Sequence changes in a minibinder against bacterial thioesterase-3

The target was bacterial thioesterase-3, possibly a single domain of it: MDYLTEIKVRGYHADFYGHVNNARYLEFFEEDRWAQLESKIDLEQWARSGRVFLVVNINVNYRKAVGVGEHLLVSTVLEKVGNKSAVLRQEIVLKQSREVVADALVTFVVRDASGRAMVMEGELLADLGKIGMAADGS

The starting binder had 64 residues: MKYTVEILEAKYDEEEGIYSLNINLSEKDEDGDYIPYSKEALEKMRKEFKKNGLMDIFDYLFVR

Folding the sequences together gives this model.
Amino acid sequence: MDYLTEIKVRGYHADFYGHVNNARYLEFFEEDRWAQLESKIDLEQWARSGRVFLVVNINVNYRKAVGVGEHLLVSTVLEKVGNKSAVLRQEIVLKQSREVVADALVTFVVRDASGRAMVMEGELLADLGKIGMAADGS
Amino acid sequence: MKYTVEILEAKYDEEEGIYSLNINLSEKDEDGDYIPYSKEALEKMRKEFKKNGLMDIFDYLFVR
Repeated sequence: MDYLTEIKVRGYHADFYGHVNNARYLEFFEEDRWAQLESKIDLEQWARSGRVFLVVNINVNYRKAVGVGEHLLVSTVLEKVGNKSAVLRQEIVLKQSREVVADALVTFVVRDASGRAMVMEGELLADLGKIGMAADGS
Repeated sequence: MKYTVEILEAKYDEEEGIYSLNINLSEKDEDGDYIPYSKEALEKMRKEFKKNGLMDIFDYLFVR
């Protein structure tokens, strides 16, 4: 599990009560999804072939309020691959304690140039494998 | 080509202090496969999220 995304919580991340706004956690998850994809997959080639990564479901748990000045690490692994969809498992932890503050299961499809969801096979499956599989408990 | 913004579950576990949210953004076909939404559907979703004050969430769920 590699951490590509570190966030220092700033005042503009926090709500009226001094805690990170729930929408900001979704922003942090997205930042790491893009970091993983951009560093591991040729997204320019995907774009040229008309492939679009689309989130179709998100299941998020907000476990701990986080204040300004805290440092967060975000992780993304491939939880499972279905026929025409796949699931990412994402976590946000406090950098110091590694305590989980939020986690999500993010289901996505890849839409091809014809507008249909691609079967997760061949070159697409090989690309997705570069993200790395979940090692639950590691 | 249709899109959906549906909250399937929103709960607060008072004992653990955990908020949970399950959001579905696309319909499934008869085989249980997600139907990819179109660019037009994405723009409609953007307007609905903005109208409800959820624009930040919308931008972070999708690839541009």

All structures and effects on binding were predicted by computer, and none was measured.

The first mutant, Tyr37Glu, left predicted affinity about the same, so the starting design remained the template. From a binder loop, the tyrosine had rested against target Leu54 and hydrogen-bonded to the backbone of Val55, while its own backbone bonded to target Arg111. Glutamate made no lasting contact, and the binder shifted. Its Pro36 left target Arg116 and Ala117, but its Leu25 reached target Ile58, and its Asp56 and Tyr60 gained hydrogen bonds to target Asn21 and Glu30, respectively. The gains may have offset the losses.

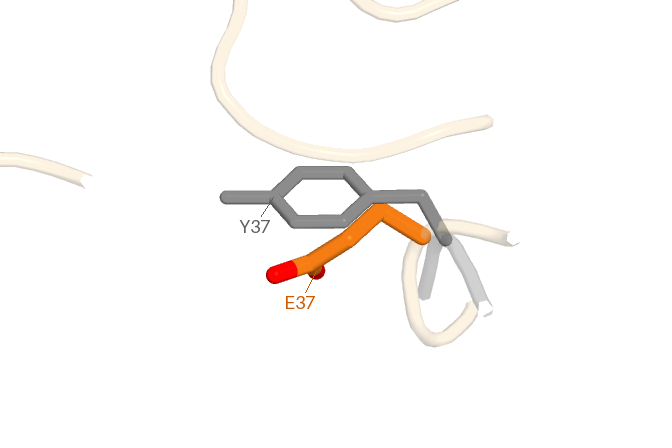
Tyr37Glu, with the old binder overlaid on the new pose, the old side chain gray and the new one orange; target residues, blue in close-ups, are too distant to appear here. These views use one predicted model apiece and draw its polar contacts as dashes; some don't hold up in repeat predictions, and the text doesn't count them.

Together, Tyr19Asn and Phe62Ala were predicted to impair binding and were not kept. Binder Tyr19 had paired its strand backbone with target Tyr62 and packed against that residue, whereas Phe62, in the binder's second helix, had no stable partner on the target. The mutant could not be placed reliably, so its contacts were unknown. Losing an aromatic ring could have hurt either the interface or the binder's fold, and the two changes could not be separated.

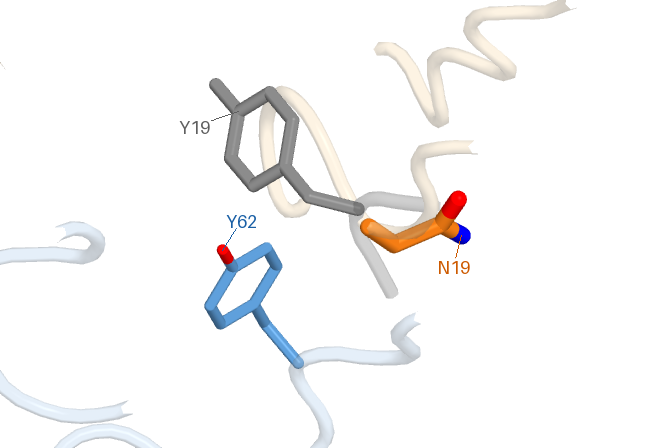
Tyr19Asn beside target Tyr62.

Val63Ile, at the end of the second helix, made little difference to predicted binding, and the template stayed. Valine had touched target Trp34, but the larger isoleucine held no consistent contact, suggesting that this hydrophobic contact contributed little.

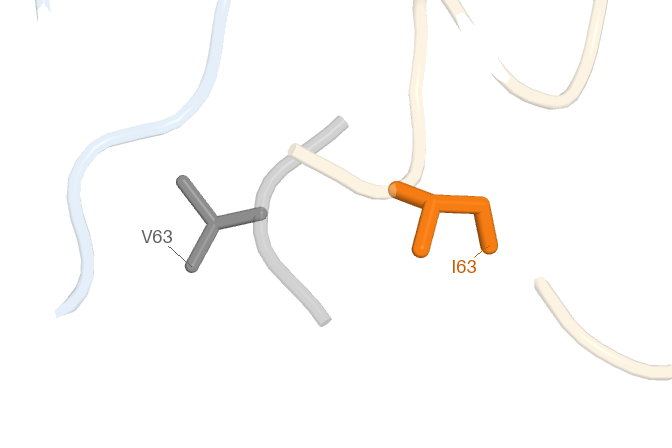
Val63Ile, with the old binder overlaid on the new pose and no target residue near enough to draw.

With Asp33Glu, predicted affinity increased, and this mutant became the template. The aspartate, on a binder strand, had lain against target Lys84. Glutamate preserved that contact and added a hydrogen bond to target Asn83. Its extra methylene probably let the same negative charge reach further into this polar patch.

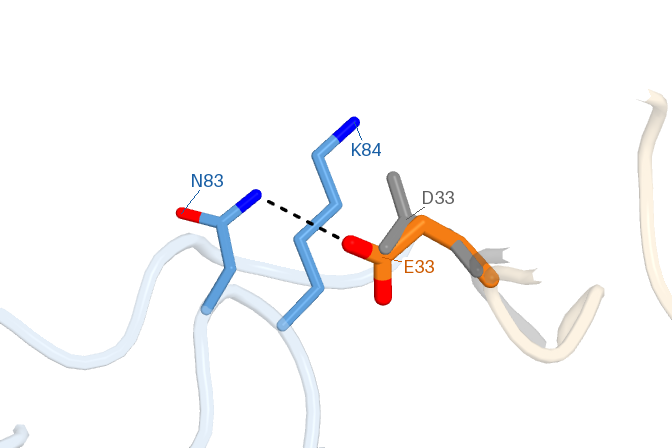
Asp33Glu with target Asn83 and Lys84.

Ile57Val was computed to be roughly neutral and was not adopted. In this template the isoleucine, on the second helix, had no persistent contact with the target, and valine only grazed target Leu26. Removing a methyl group apparently cost little in this pose.

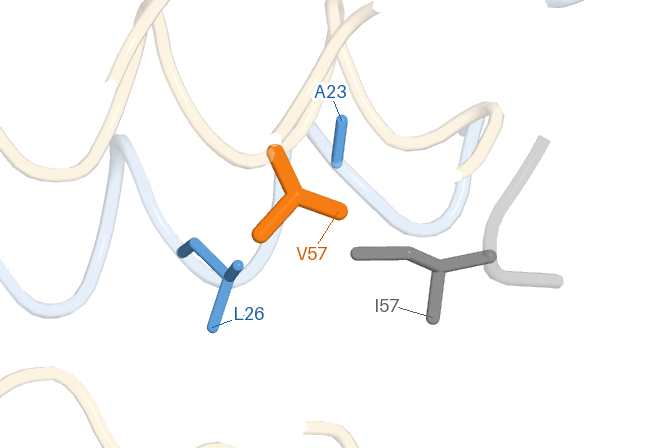
Ile57Val near target Ala23 and Leu26, with the old binder overlaid on the new pose.

At the neighboring position, Phe58Thr left predicted binding essentially unchanged, and the template kept its phenylalanine. The ring had leaned on target Asn22, a contact that the small threonine did not maintain. Packing an aromatic group against this polar residue seemed to be worth little.

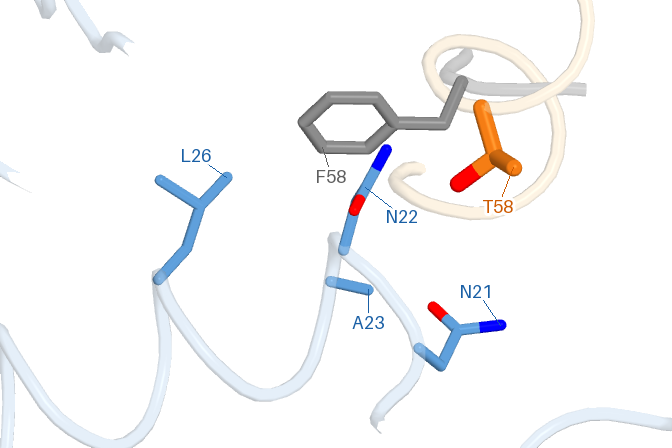
Phe58Thr with target Asn21, Asn22, Ala23 and Leu26.

Tyr37Gly was predicted to diminish binding and was set aside. In this template the tyrosine had covered target Leu54 and Val55, with hydrogen bonds to the Val55 backbone and to Arg111. Glycine merely brushed Arg111, although binder Leu21 and Ile57 picked up contacts with target Tyr62 and Ala23. Since glutamate had been tolerated here earlier, loss of the ring was an incomplete explanation. Glycine may also have made the loop too flexible.

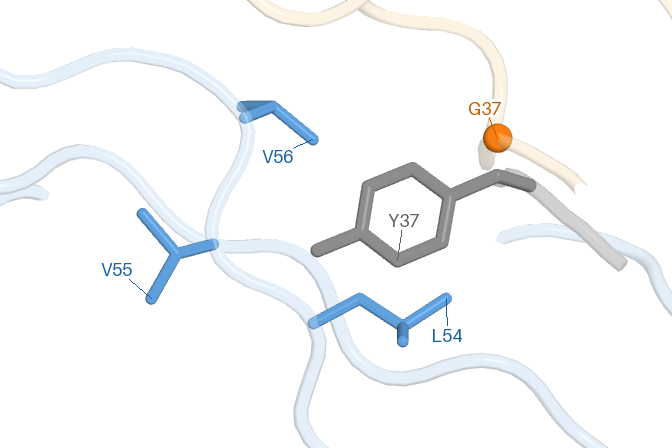
Tyr37Gly alongside target Leu54, Val55 and Val56.

Ile35Val produced a large increase in predicted affinity and was carried forward with Glu33. The isoleucine, on the same strand as Glu33, had made no regular target contact, and valine only just reached target Arg111, but the whole binder settled differently. Binder Ile18 now met target Asn61, binder Leu21 met target Tyr62, and Glu33 moved from target Lys84 to Arg116. Binder Ser26 and Tyr34 gave up contacts with target Val56 and Thr107, respectively. The benefit was probably indirect, with a smaller side chain, still well suited to a strand, allowing a better fit elsewhere.

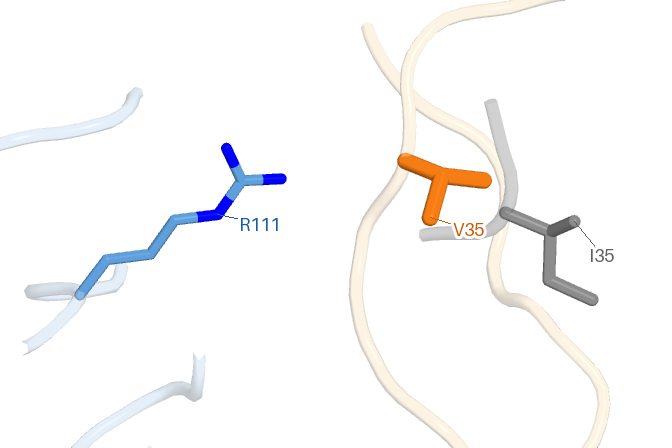
Ile35Val near target Arg111, with the old binder overlaid on the new pose.

The combination of Ile18Asp and Leu25Gln was computed to be strongly unfavorable and was dropped. Ile18, on the binder strand that paired with the target, had contacted target Asn61 and Arg63; aspartate retained only Arg63, forming a salt bridge with it. Leu25, in the loop just beyond that strand, had lain across target Val55, Val56, Asn57 and Ile58. Glutamine kept the backbone hydrogen bond to Val56 and most of the packing, but lost Asn57. Binder Ser20 also stopped hydrogen-bonding to target Asn61 and simply rested against it. A polar amide among mostly hydrophobic residues may have been costly, though either change could have been responsible.

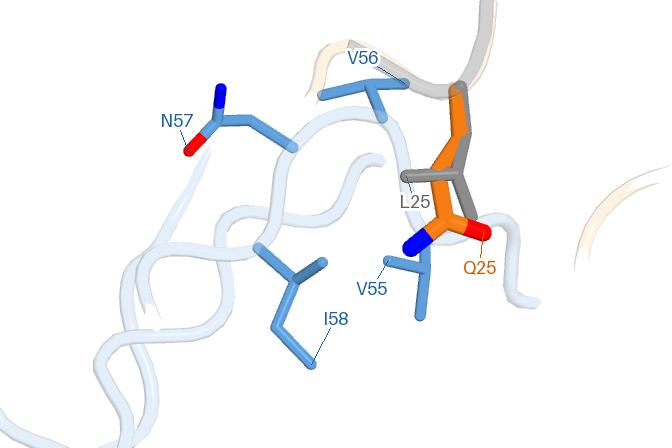
Leu25Gln against target Val55, Val56, Asn57 and Ile58.

Predicted affinity decreased sharply with Leu25Val, so the template was retained. Leucine's packing along target Val55 to Ile58 disappeared, as did its backbone pairing with Val56, leaving valine with a backbone hydrogen bond to target Asn57. Binder Ile18 also lost touch with target Asn61. In this sequence, the shorter, beta-branched residue apparently failed to hold the loop against the target strand.

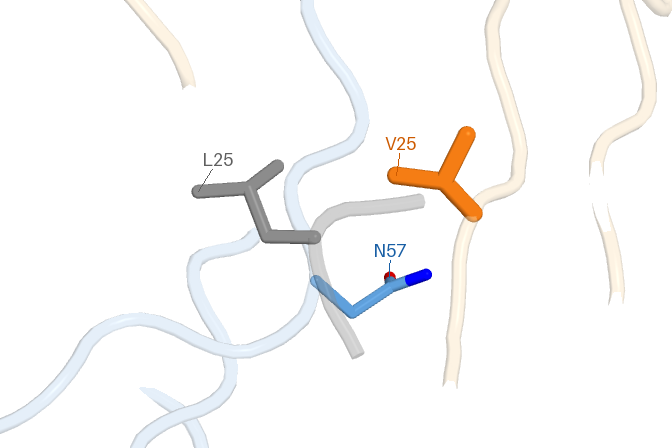
Leu25Val beside target Asn57, with the old binder overlaid on the new pose.

Ile57Val, now made on the template carrying Val35, was predicted to impair binding severely and was discarded. By this stage the isoleucine sat against Asn22, Ala23 and Leu26 of a target helix. Valine touched the same residues, while binder Asp56 moved its packing from target Asn21 to Ala23. These small differences did not readily explain so large an effect. The methyl group that had been dispensable earlier may have filled useful space once this position was part of the interface.

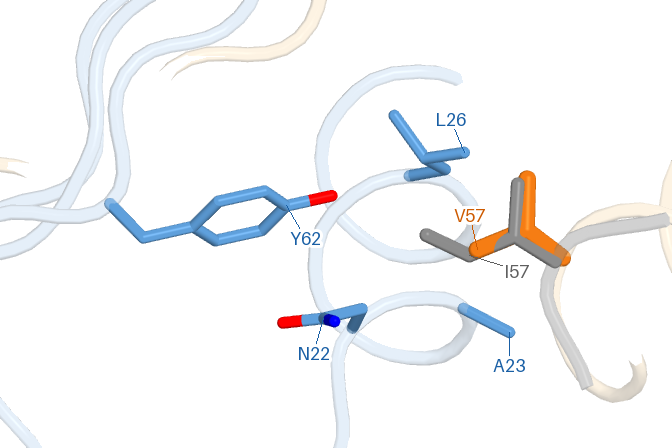
Ile57Val with target Asn22, Ala23, Leu26 and Tyr62.

Val5Ser together with Leu25Val was predicted to boost binding, and both changes entered the template. Neither valine nor serine at binder position 5, in a loop, made steady contact with the target. This time Val25 kept all of leucine's contacts along target Val55 to Ile58, including the backbone pairing with Val56. Next to it, binder Ser26 gained a hydrogen bond to the backbone of target Val55 and packed against Val56. Because Leu25Val alone had fared so badly on the same template, Val5Ser evidently changed how it was accommodated, perhaps through the binder's fold. The contacts did not reveal how, and Val5Ser was never tried alone.

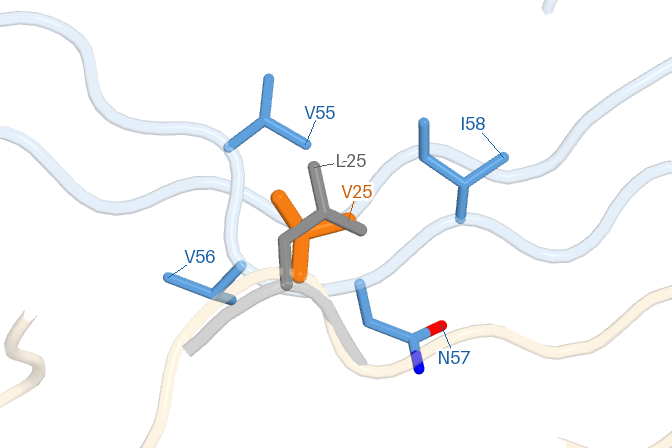
Leu25Val with target Val55, Val56, Asn57 and Ile58.

Tyr3Phe decreased predicted affinity and was not carried forward. Neither ring, on the binder's first strand, engaged the target, yet removing the hydroxyl was accompanied by loss of the hydrogen bond from binder Ser26 to target Val55. An indirect effect within the binder was plausible, but the contacts left the cause uncertain.

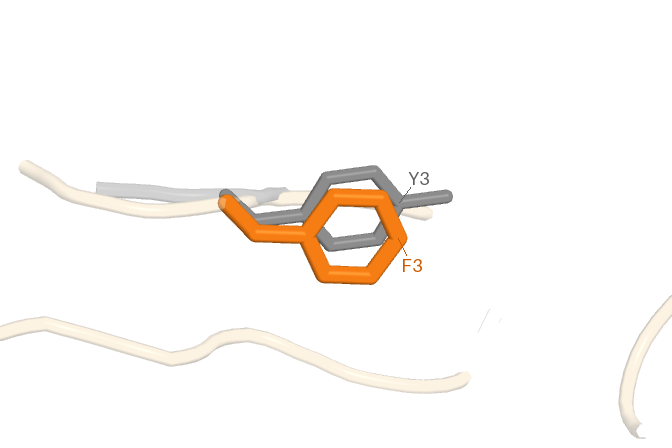
Tyr3Phe, with no target residue close enough to show.

Val25Ile had no appreciable effect on predicted binding, and valine stayed. Isoleucine made the same contacts along target Val55 to Ile58 and the same backbone pairing, so the site seemed to accept either branched hydrophobic residue. The bond from binder Ser26 to target Val55 was lost here too, which argued against its loss being the sole problem with Tyr3Phe.

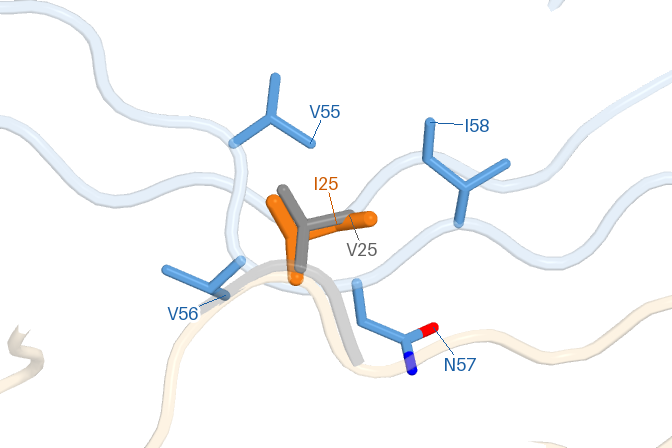
Val25Ile against target Val55, Val56, Asn57 and Ile58.

The mutant carrying Gly17Val and Ser26Thr was computed to be unfavorable, leaving the template in place. Gly17, at the start of the binder's pairing strand, had only skimmed target Tyr62 and Arg63. Valine packed against target Asn61 and Arg63, while the backbones of binder Glu16 and Ile18 gained hydrogen bonds to target Arg63 and Tyr62, and Ile18 reached target Lys64. At the other end, Ser26 had hydrogen-bonded to the backbones of target Val55 and Val56, but threonine hardly touched either. Its added methyl may have unseated the loop and outweighed the gains, although neither change was tested separately.

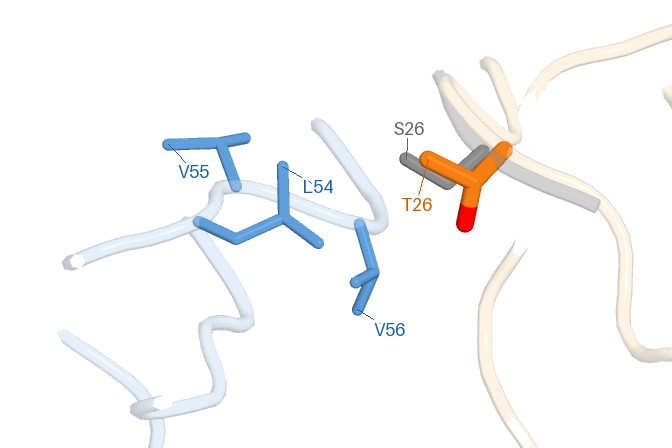
Ser26Thr near target Leu54, Val55 and Val56.

Predicted affinity held about level with Glu16Thr, which was not adopted. This binder loop position had no sustained target contact with either side chain, so its negative charge appeared to matter little.

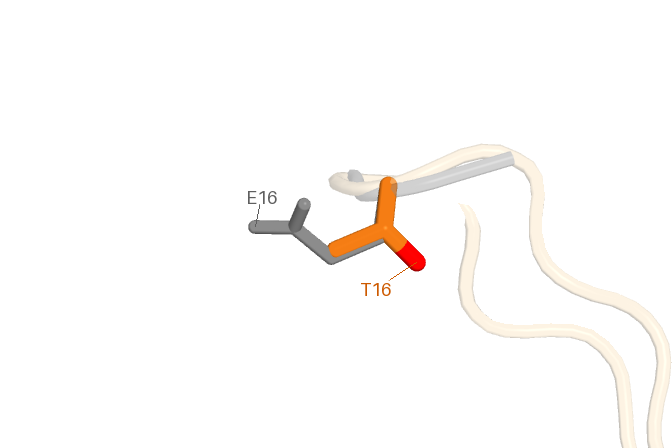
Glu16Thr, with no target residue within drawing range.

The best design overall carried Val5Ser, Leu25Val, Asp33Glu and Ile35Val. It had a confidently modelled interface and was predicted to bind far better than the starting design: MKYTSEILEAKYDEEEGIYSLNINVSEKDEDGEYVPYSKEALEKMRKEFKKNGLMDIFDYLFVR

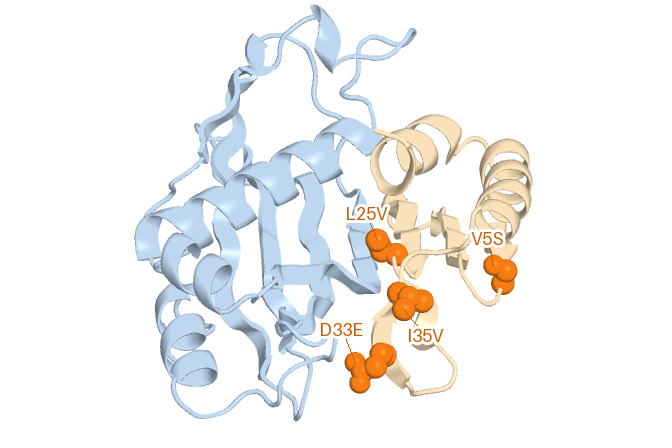
The final complex, with the target pale blue, the binder pale orange and side chains that differ from the start as orange spheres.

Taken together, the predictions favored a binder that paired backbone to backbone with the target strand from Val56 to Tyr62, through binder Tyr19, Leu21, Ile23, Val25 and Ser26. Hydrophobic or aromatic side chains at binder positions 18, 19 and 21 supplied packing, while the polar Ser20, Asn22 and Asn24 hydrogen-bonded to target Asn61 and Asn57. Binder position 25 suited an aliphatic residue, either leucine or, with Ser5 present, valine or isoleucine, followed by a small serine at 26.

Beyond that strand, the predictions favored valine at binder position 35 and glutamate at 33, which ended in a salt bridge with target Arg116 and a hydrogen bond to the Ala117 backbone. Between them, binder Tyr34 lay on target Val56 and Val109. Binder Ile57, Tyr60 and Leu61 provided bulky side chains around target Leu26, flanked by polar links from binder Asp56 to target Asn21 and from binder Tyr60 and Arg64 to target Glu30.

The predictions disfavored glycine at binder position 37, phenylalanine at 3, valine at 25 without Ser5, and shortening Ile57 once it lay against the target helix. They also disfavored three pairs of changes, with no blame assignable to either member: Tyr19Asn with Phe62Ala, Ile18Asp with Leu25Gln, and Gly17Val with Ser26Thr.